Interviewer: The target is cytoplasmic dynein light chain 1, with this sequence: MSDENKSTPIVKASDITDKLKEDILTISKDALDKYQLERDIAGTVKKQLDVKYGNTWHVIVGKNFGSYVTHEKGHFVYFYIGPLAFLVFKTA

The starting nanobody, numbered sequentially along its chain, is: QVQLQESGGGLVQAGESLRLSCAASGGTSSIATMGWFRQAPGKEREFVASILVSTGRTYAMDFVKGRFTISRDNSKNTLYLQMNSLKPEDTAVYYCAADDIYISGTEVEIAFYWGQGTQVTVSS

Predicted complex (target, then binder):
Amino acid sequence: MSDENKSTPIVKASDITDKLKEDILTISKDALDKYQLERDIAGTVKKQLDVKYGNTWHVIVGKNFGSYVTHEKGHFVYFYIGPLAFLVFKTA
Amino acid sequence: QVQLQESGGGLVQAGESLRLSCAASGGTSSIATMGWFRQAPGKEREFVASILVSTGRTYAMDFVKGRFTISRDNSKNTLYLQMNSLKPEDTAVYYCAADDIYISGTEVEIAFYWGQGTQVTVSS
Repeated sequence: MSDENKSTPIVKASDITDKLKEDILTISKDALDKYQLERDIAGTVKKQLDVKYGNTWHVIVGKNFGSYVTHEKGHFVYFYIGPLAFLVFKTA
Repeated sequence: QVQLQESGGGLVQAGESLRLSCAASGGTSSIATMGWFRQAPGKEREFVASILVSTGRTYAMDFVKGRFTISRDNSKNTLYLQMNSLKPEDTAVYYCAADDIYISGTEVEIAFYWGQGTQVTVSS
């Protein structure tokens, strides 16, 4: 796992409680320790959030992507860990 | 729409330096991140370095850390890559990139833009 896994997350945009945000950031950092593929990182984050907070979470991880999404109020965060962007949000 | 134009590429000898520039225009106030990618012949485009516009915090990949420095001039909307101690393996087309974030209520749009690229060739 590259040194970017140890970077402090930088939140760029959010609509989220502090508690849920910190949980997502922690889960995401742990995922970077376990997996190398962006798909696998996104998968474990999504699945853990579904279990802990209920369906339905969506997670996109990458260095370059476009998206257009709509999220449930209070359930959105977009952040970087090193060079990786994480788009994490919930829908009903 | 954001438009990106790179400049400053060229042919240099190993050990020499180059400074790349990227001018950004066309609605740049919502840019969240700018960065540099490179693509060597026959290889996939790879991330080199980035800067977060809001904080100025930078990140560079280990293969260029200590040799390349990313910076941004806010007054000119210009991104730079200072490349020192160049090696033949740094030969590539270098692309400026930016992401743009638009939020309206619960709608989130992320757009990612590329420049046309500038060639850097490092001879041994």

Designer: Structures and effects on binding are all computed, judged from a model's view of the interface rather than measured.

Interviewer: The first trial is E109K, in the binder's CDR3. What happens?

Designer: Predicted binding is weaker. Glutamate and lysine both rest against the target's Y68, so the contacts don't explain the drop. The charge reversal may be unfavorable here.

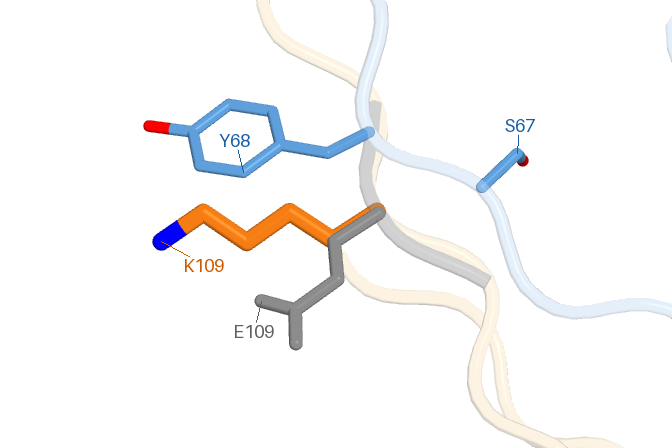
E109K beside target S67 and Y68, with the old side chain gray, the new one orange and target residues blue. Throughout, dashed lines are the polar contacts of just the one model drawn; the description keeps to bonds found in a majority of the models.

Interviewer: What about T106G, in the same loop?

Designer: The modelled interaction gets much weaker. Threonine makes a backbone hydrogen bond with target H71 and leans on H71 and K73. Glycine keeps the bond but loses that packing. The missing side chain probably matters, and glycine may also loosen the loop.

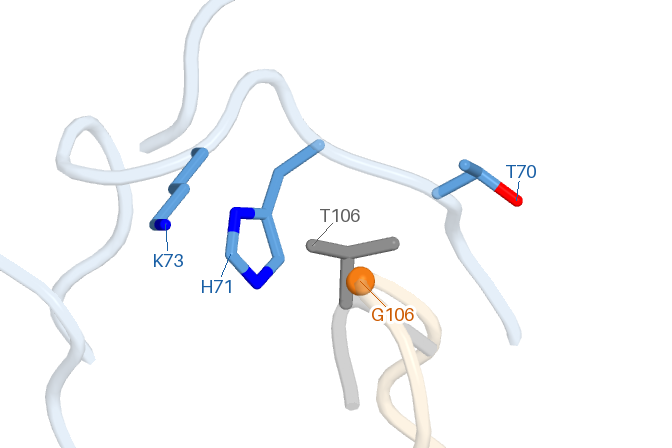
T106G with target T70, H71 and K73.

Interviewer: And the combination R57S/T106G/E109Q?

Designer: It is predicted to bind worse than the start. Glycine again gives up the packing against target H71 and K73. In CDR2, serine loses arginine's faint contact with target S7, T8 and I10, while the binder's Q109 stays against target Y68. The drop is smaller than with T106G alone, so the other mutations may compensate in part.

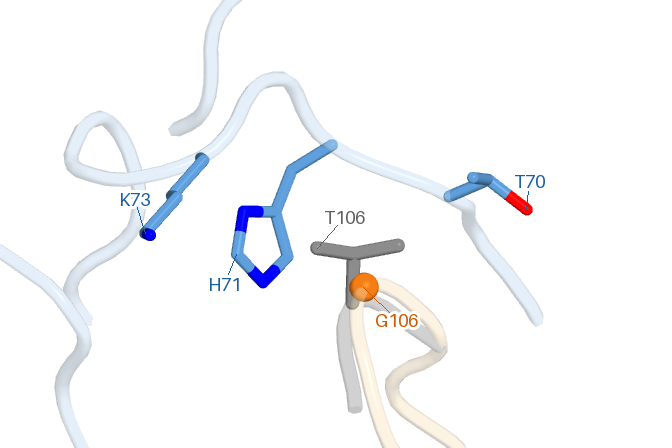
The T106G mutation of this combination, near target T70, H71 and K73.

Interviewer: How does S54T/T106P/F112M fare?

Designer: It is expected to be a far weaker binder, and the model cannot place it reliably. Originally, the binder's S54 hydrogen-bonds to target K12, T106 pairs with target H71, and F112 touches target N64. Proline lacks an amide hydrogen and restricts the backbone, which could disrupt the pairing, though its effect isn't isolated.

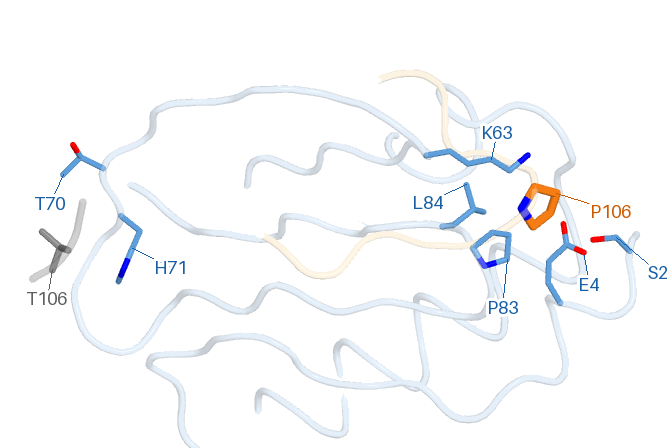
T106P laid onto the earlier pose, with target residues including T70 and H71.

Interviewer: What does Y59T do in CDR2?

Designer: The modelled interaction gets weaker. Tyrosine lies against the target loop at G82 and P83, whereas threonine only grazes target I10. The binder shifts, gaining a salt bridge from its D99 to target K12 but losing contacts from its F47, L52 and I103 to target K63, Y80 and F76, respectively. The ring seems to help hold the binder in position.

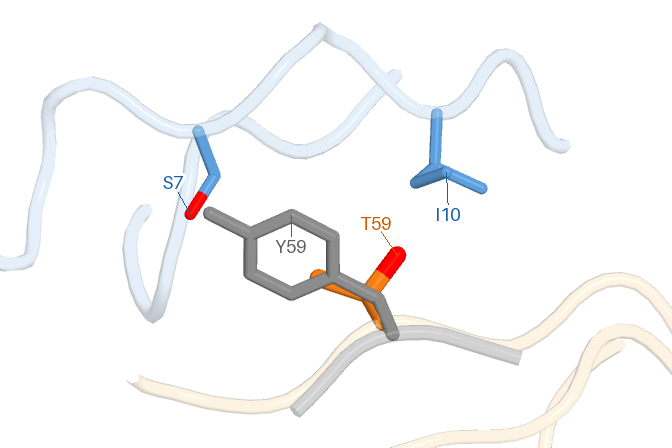
Y59T near target S7 and I10, with the old binder laid onto the new pose.

Interviewer: What comes of L52F/S54P/V108L?

Designer: Predicted binding is much weaker, with no dependable pose. In the starting binder, L52 sits against target I10 and Y80, and S54 bonds to target K12. The binder's V108 pairs its backbone with target V69 and touches F76. Larger side chains could crowd these sites, and proline removes serine's hydroxyl, but the causes can't be separated.

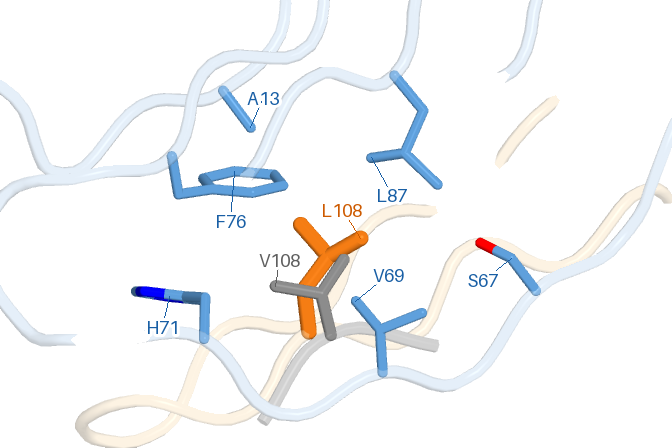
V108L among target residues including V69, F76 and L87.

Interviewer: What about glutamine at binder position 59, Y59Q?

Designer: That is predicted to bind worse. Glutamine meets target I10 instead of G82 and P83. As with threonine, the binder gains contacts to target K12 and loses some to K63, Y80 and F76. A flexible polar chain apparently can't replace the ring's broad surface.

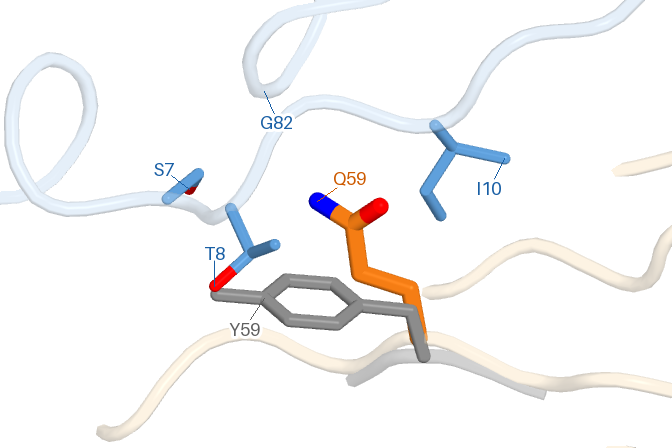
Y59Q near target S7, T8, I10 and G82, with the old binder laid onto the new pose.

Interviewer: How does A32G/D99L/I101R turn out?

Designer: The modelled interaction gets far weaker, and its geometry is uncertain. Beforehand, the binder's A32 in CDR1 brushes target K12, its D99 hydrogen-bonds to target Y78 and Y80, and its I101 lies against Y78. Leucine cannot make those bonds, and arginine would bring positive charge near K12. Either could contribute.

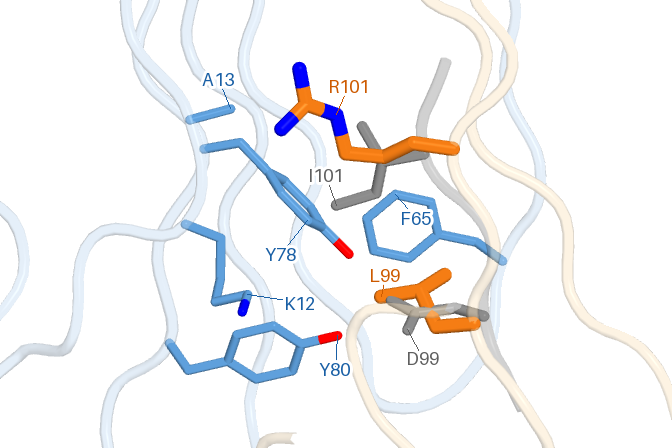
I101R and D99L laid onto the earlier pose, near target K12, Y78 and Y80.

Interviewer: And Y59N/E107L/I110Y?

Designer: Expect a much weaker binder, for which the model finds no convincing placement. The mutations remove the ring at binder position 59 and the hydrogen bond from binder E107 to target Y68. They also enlarge I110, which pairs its backbone with target S67 and nestles against Y78 and L87. Crowding there is one possible cause.

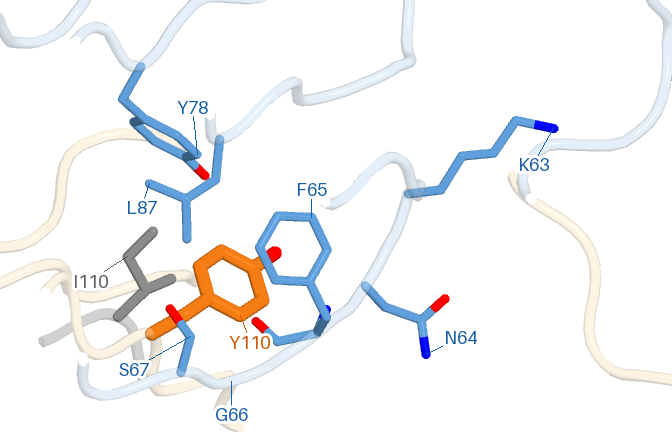
I110Y laid onto the earlier pose, with target residues including S67, Y78 and L87.

Interviewer: What happens with L52D in CDR2?

Designer: Predicted binding is stronger, making this the best design so far. Aspartate gives up leucine's contact with target Y80, keeps I10 and forms a salt bridge with K12. The binder's A32 backbone and T33 also gain hydrogen bonds to that lysine, though its I103 leaves target F76. Pairing the lysine with an opposite charge probably outweighs the lost hydrophobic contact.

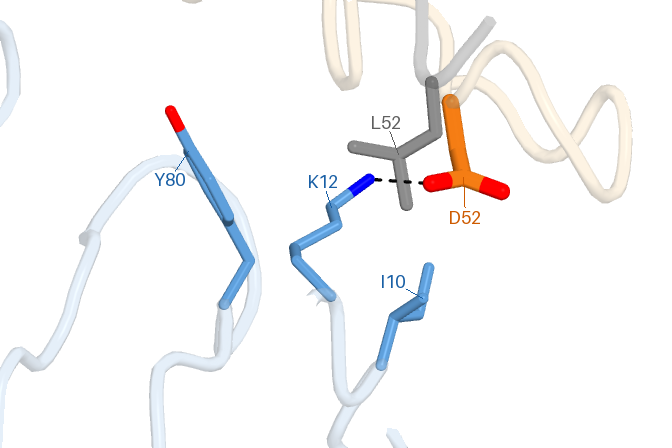
L52D with target I10, K12 and Y80.

Interviewer: With L52D carried forward, what does I101V do?

Designer: Predicted binding is about the same, so it isn't kept. The shorter valine still reaches target Y78 but no longer K12, while the binder's I103 picks up target A13 and F76. These changes may cancel out.

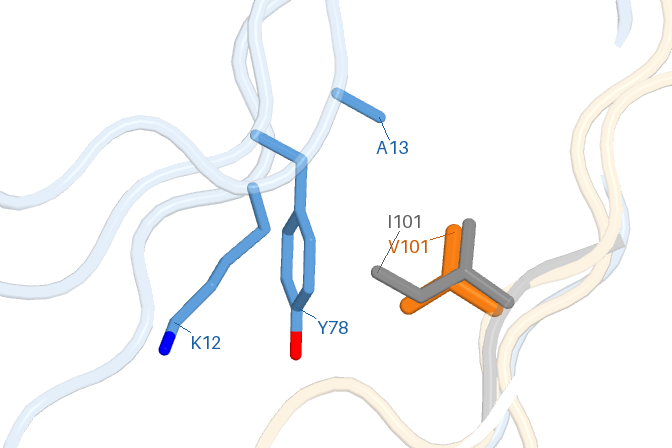
I101V with target K12, A13 and Y78.

Interviewer: And Y59R on the best design so far?

Designer: It is predicted to bind far worse. Arginine trades tyrosine's contacts with target E4, G82 and P83 for I10. The binder also loses the A32 backbone bond to target K12, along with contacts from T33 to target Y80 and D52 to target I10. Again, losing the ring seems to unsettle neighboring contacts.

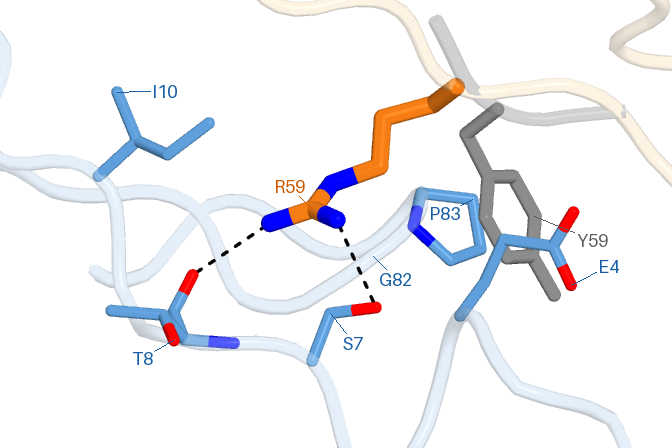
Y59R with target residues including E4, I10, G82 and P83.

Interviewer: What is the outcome for T33D/T106H/E109Q?

Designer: The modelled interaction gets stronger, and all three mutations join L52D in the best design so far. In CDR1, D33 replaces threonine's hydrogen bond to target K12 with a salt bridge and stays against Y80. The binder's H106 and Q109 preserve their predecessors' contacts, and its I103 regains target F76. The added salt bridge is a plausible reason, but no mutation can be credited alone.

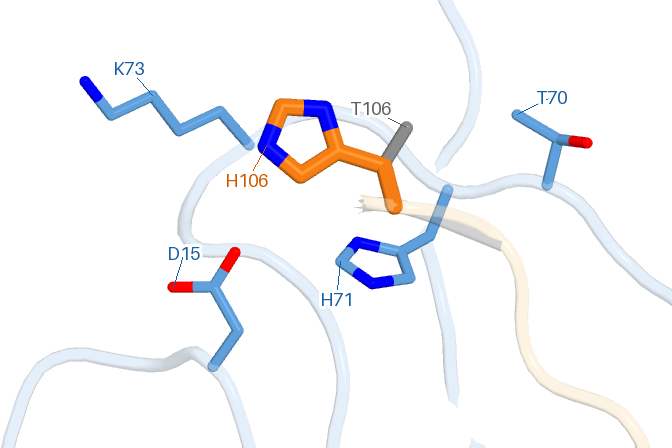
T106H with target D15, T70, H71 and K73.

Interviewer: From there, how does E107L/Q109L/I110E do?

Designer: It is expected to be a much weaker binder, and no trustworthy pose emerges. Leucines replace both polar residues flanking target Y68, removing the binder's E107 hydrogen bond. Glutamate at binder position 110 would put a charge where isoleucine meets target Y78 and L87. Burying it could be costly, though that remains an inference.

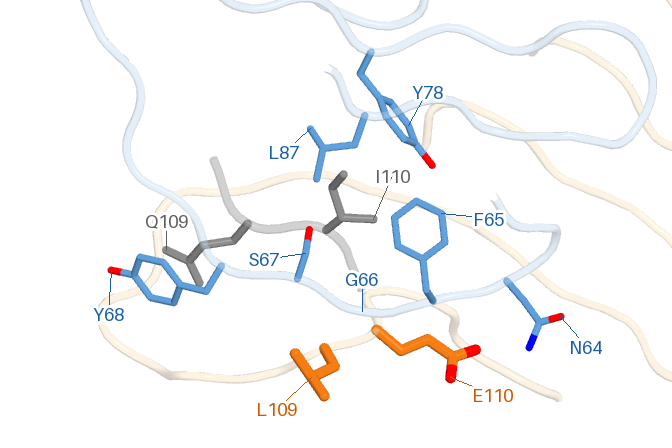
I110E and Q109L laid onto the earlier pose, near target Y68, Y78 and L87.

Interviewer: What about Q109Y by itself?

Designer: Predicted binding is weaker. Tyrosine keeps glutamine's contact with target Y68 and even adds a hydrogen bond to it. The contacts don't account for the loss, and they show that an extra bond need not improve a prediction.

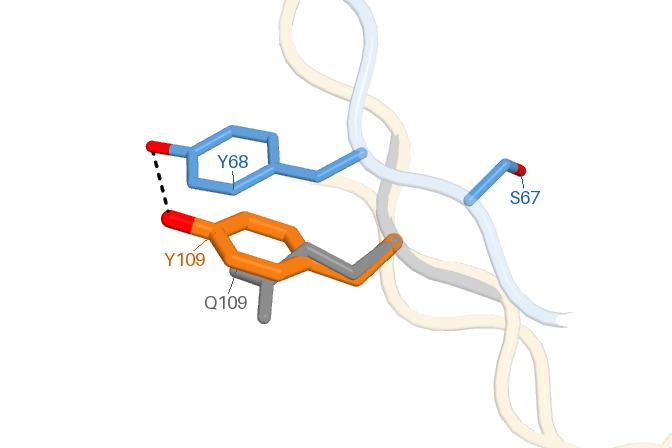
Q109Y beside target S67 and Y68.

Interviewer: How about A32V/R57S/I101V?

Designer: This is predicted to bind better and becomes the best design so far. The binder's V32 touches target K12 as alanine did, S57 only skims the target I10 that arginine lay against, and V101 keeps target Y78 while releasing K12. I101V alone made little difference earlier. Valine might fit K12 more snugly, or removing arginine's charge near that lysine might help, but the contacts don't settle it.

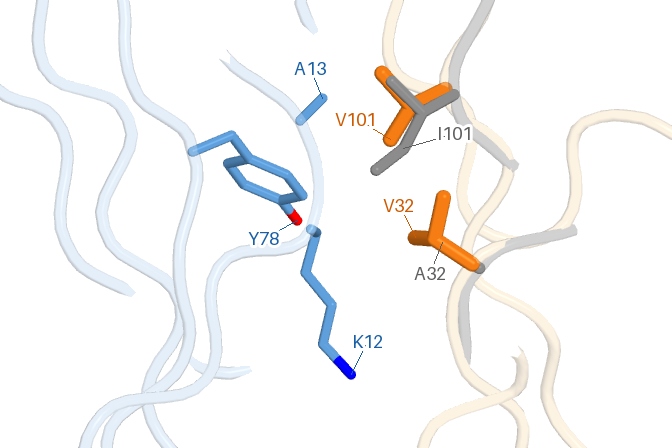
I101V and A32V with target K12, A13 and Y78.

Interviewer: Building on that, what does D33E/I103V/I110H give?

Designer: The modelled interaction gets much weaker. The binder's E33 retains the salt bridge to target K12, while V103 has only slight contact with target F76 and A13. H110 keeps the backbone pairing and gains hydrogen bonds to target F65, S67 and Y78, yet loses isoleucine's contact with L87. Polar bonds may be poor compensation for hydrophobic fit here, although the other mutations could share the blame.

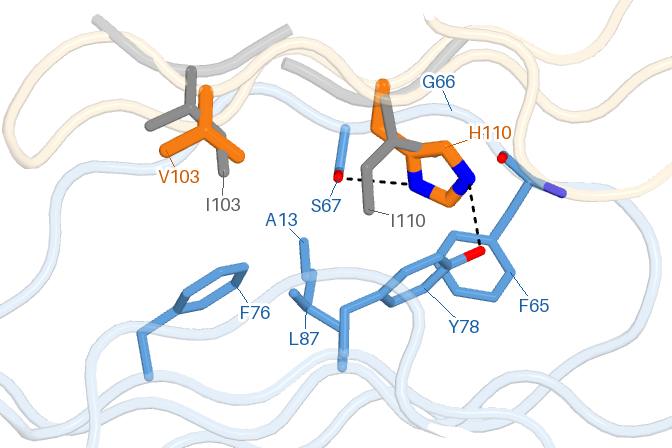
I110H and I103V with target residues including F65, S67, F76, Y78 and L87.

Interviewer: And H106L?

Designer: Predicted binding hardly changes, so histidine stays. Leucine maintains the backbone bond to target H71 and the packing against H71 and K73. Set beside glycine, this suggests that having a side chain here matters more than its polarity.

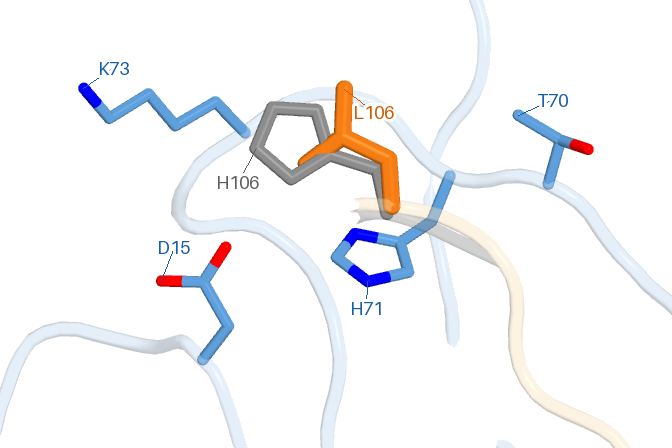
H106L with target D15, T70, H71 and K73.

Interviewer: What does T55S/I103M/H106T do?

Designer: It is expected to bind about equally well and isn't adopted. Binder position 55 has no lasting target contact with either residue. Methionine covers target F76 as isoleucine does, and threonine preserves the contacts with target H71 and K73, so the interface seems to tolerate these swaps together.

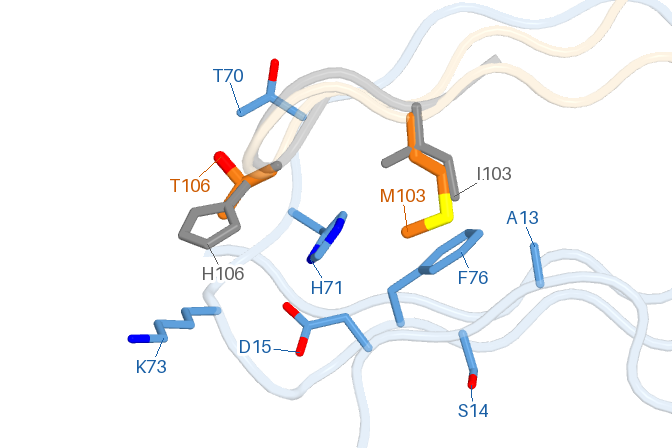
H106T and I103M with target residues including H71, K73 and F76.

Interviewer: Which design comes out best overall?

Designer: The one carrying A32V/T33D/L52D/R57S/I101V/T106H/E109Q. It is predicted to bind far better than the start, with a confidently modelled interface. Its sequence is: QVQLQESGGGLVQAGESLRLSCAASGGTSSIVDMGWFRQAPGKEREFVASIDVSTGSTYAMDFVKGRFTISRDNSKNTLYLQMNSLKPEDTAVYYCAADDVYISGHEVQIAFYWGQGTQVTVSS

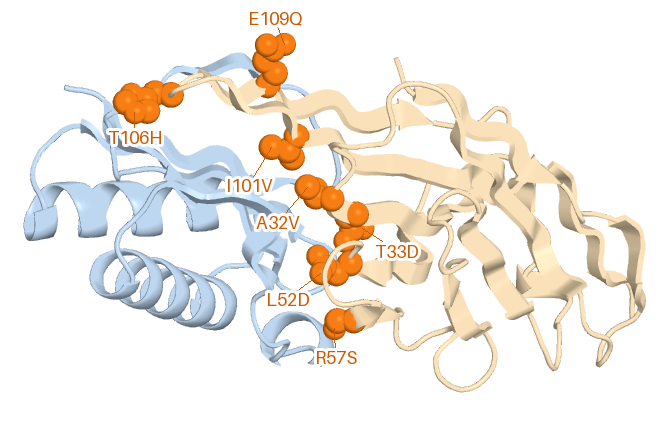
The final complex, with the target pale blue, the binder pale orange and side chains that differ from the start as orange spheres.

Interviewer: So what does this target want from a binder?

Designer: The predictions favor a CDR3 whose positions 106, 108 and 110 pair their backbones with target H71, V69 and S67, like an added beta strand. Binder position 106 accepts threonine, histidine or leucine. The best design keeps hydrophobic side chains at 101, 103, 108 and 110 against target F76, Y78 and L87. Its D99 hydrogen-bonds to target Y78 and Y80, and its E107 to Y68, although changes at 99, 107, 108 and 110 appear only in combinations.

Around target K12, the predictions favor negative charge: aspartate at binder position 52, and probably at 33. They also favor tyrosine at binder position 59, against target G82 and P83.

They argue against replacing that tyrosine, against glycine at binder position 106, and against lysine or tyrosine at 109. More tentatively, they discourage proline in the pairing strand and polar, charged or bulkier residues at 110.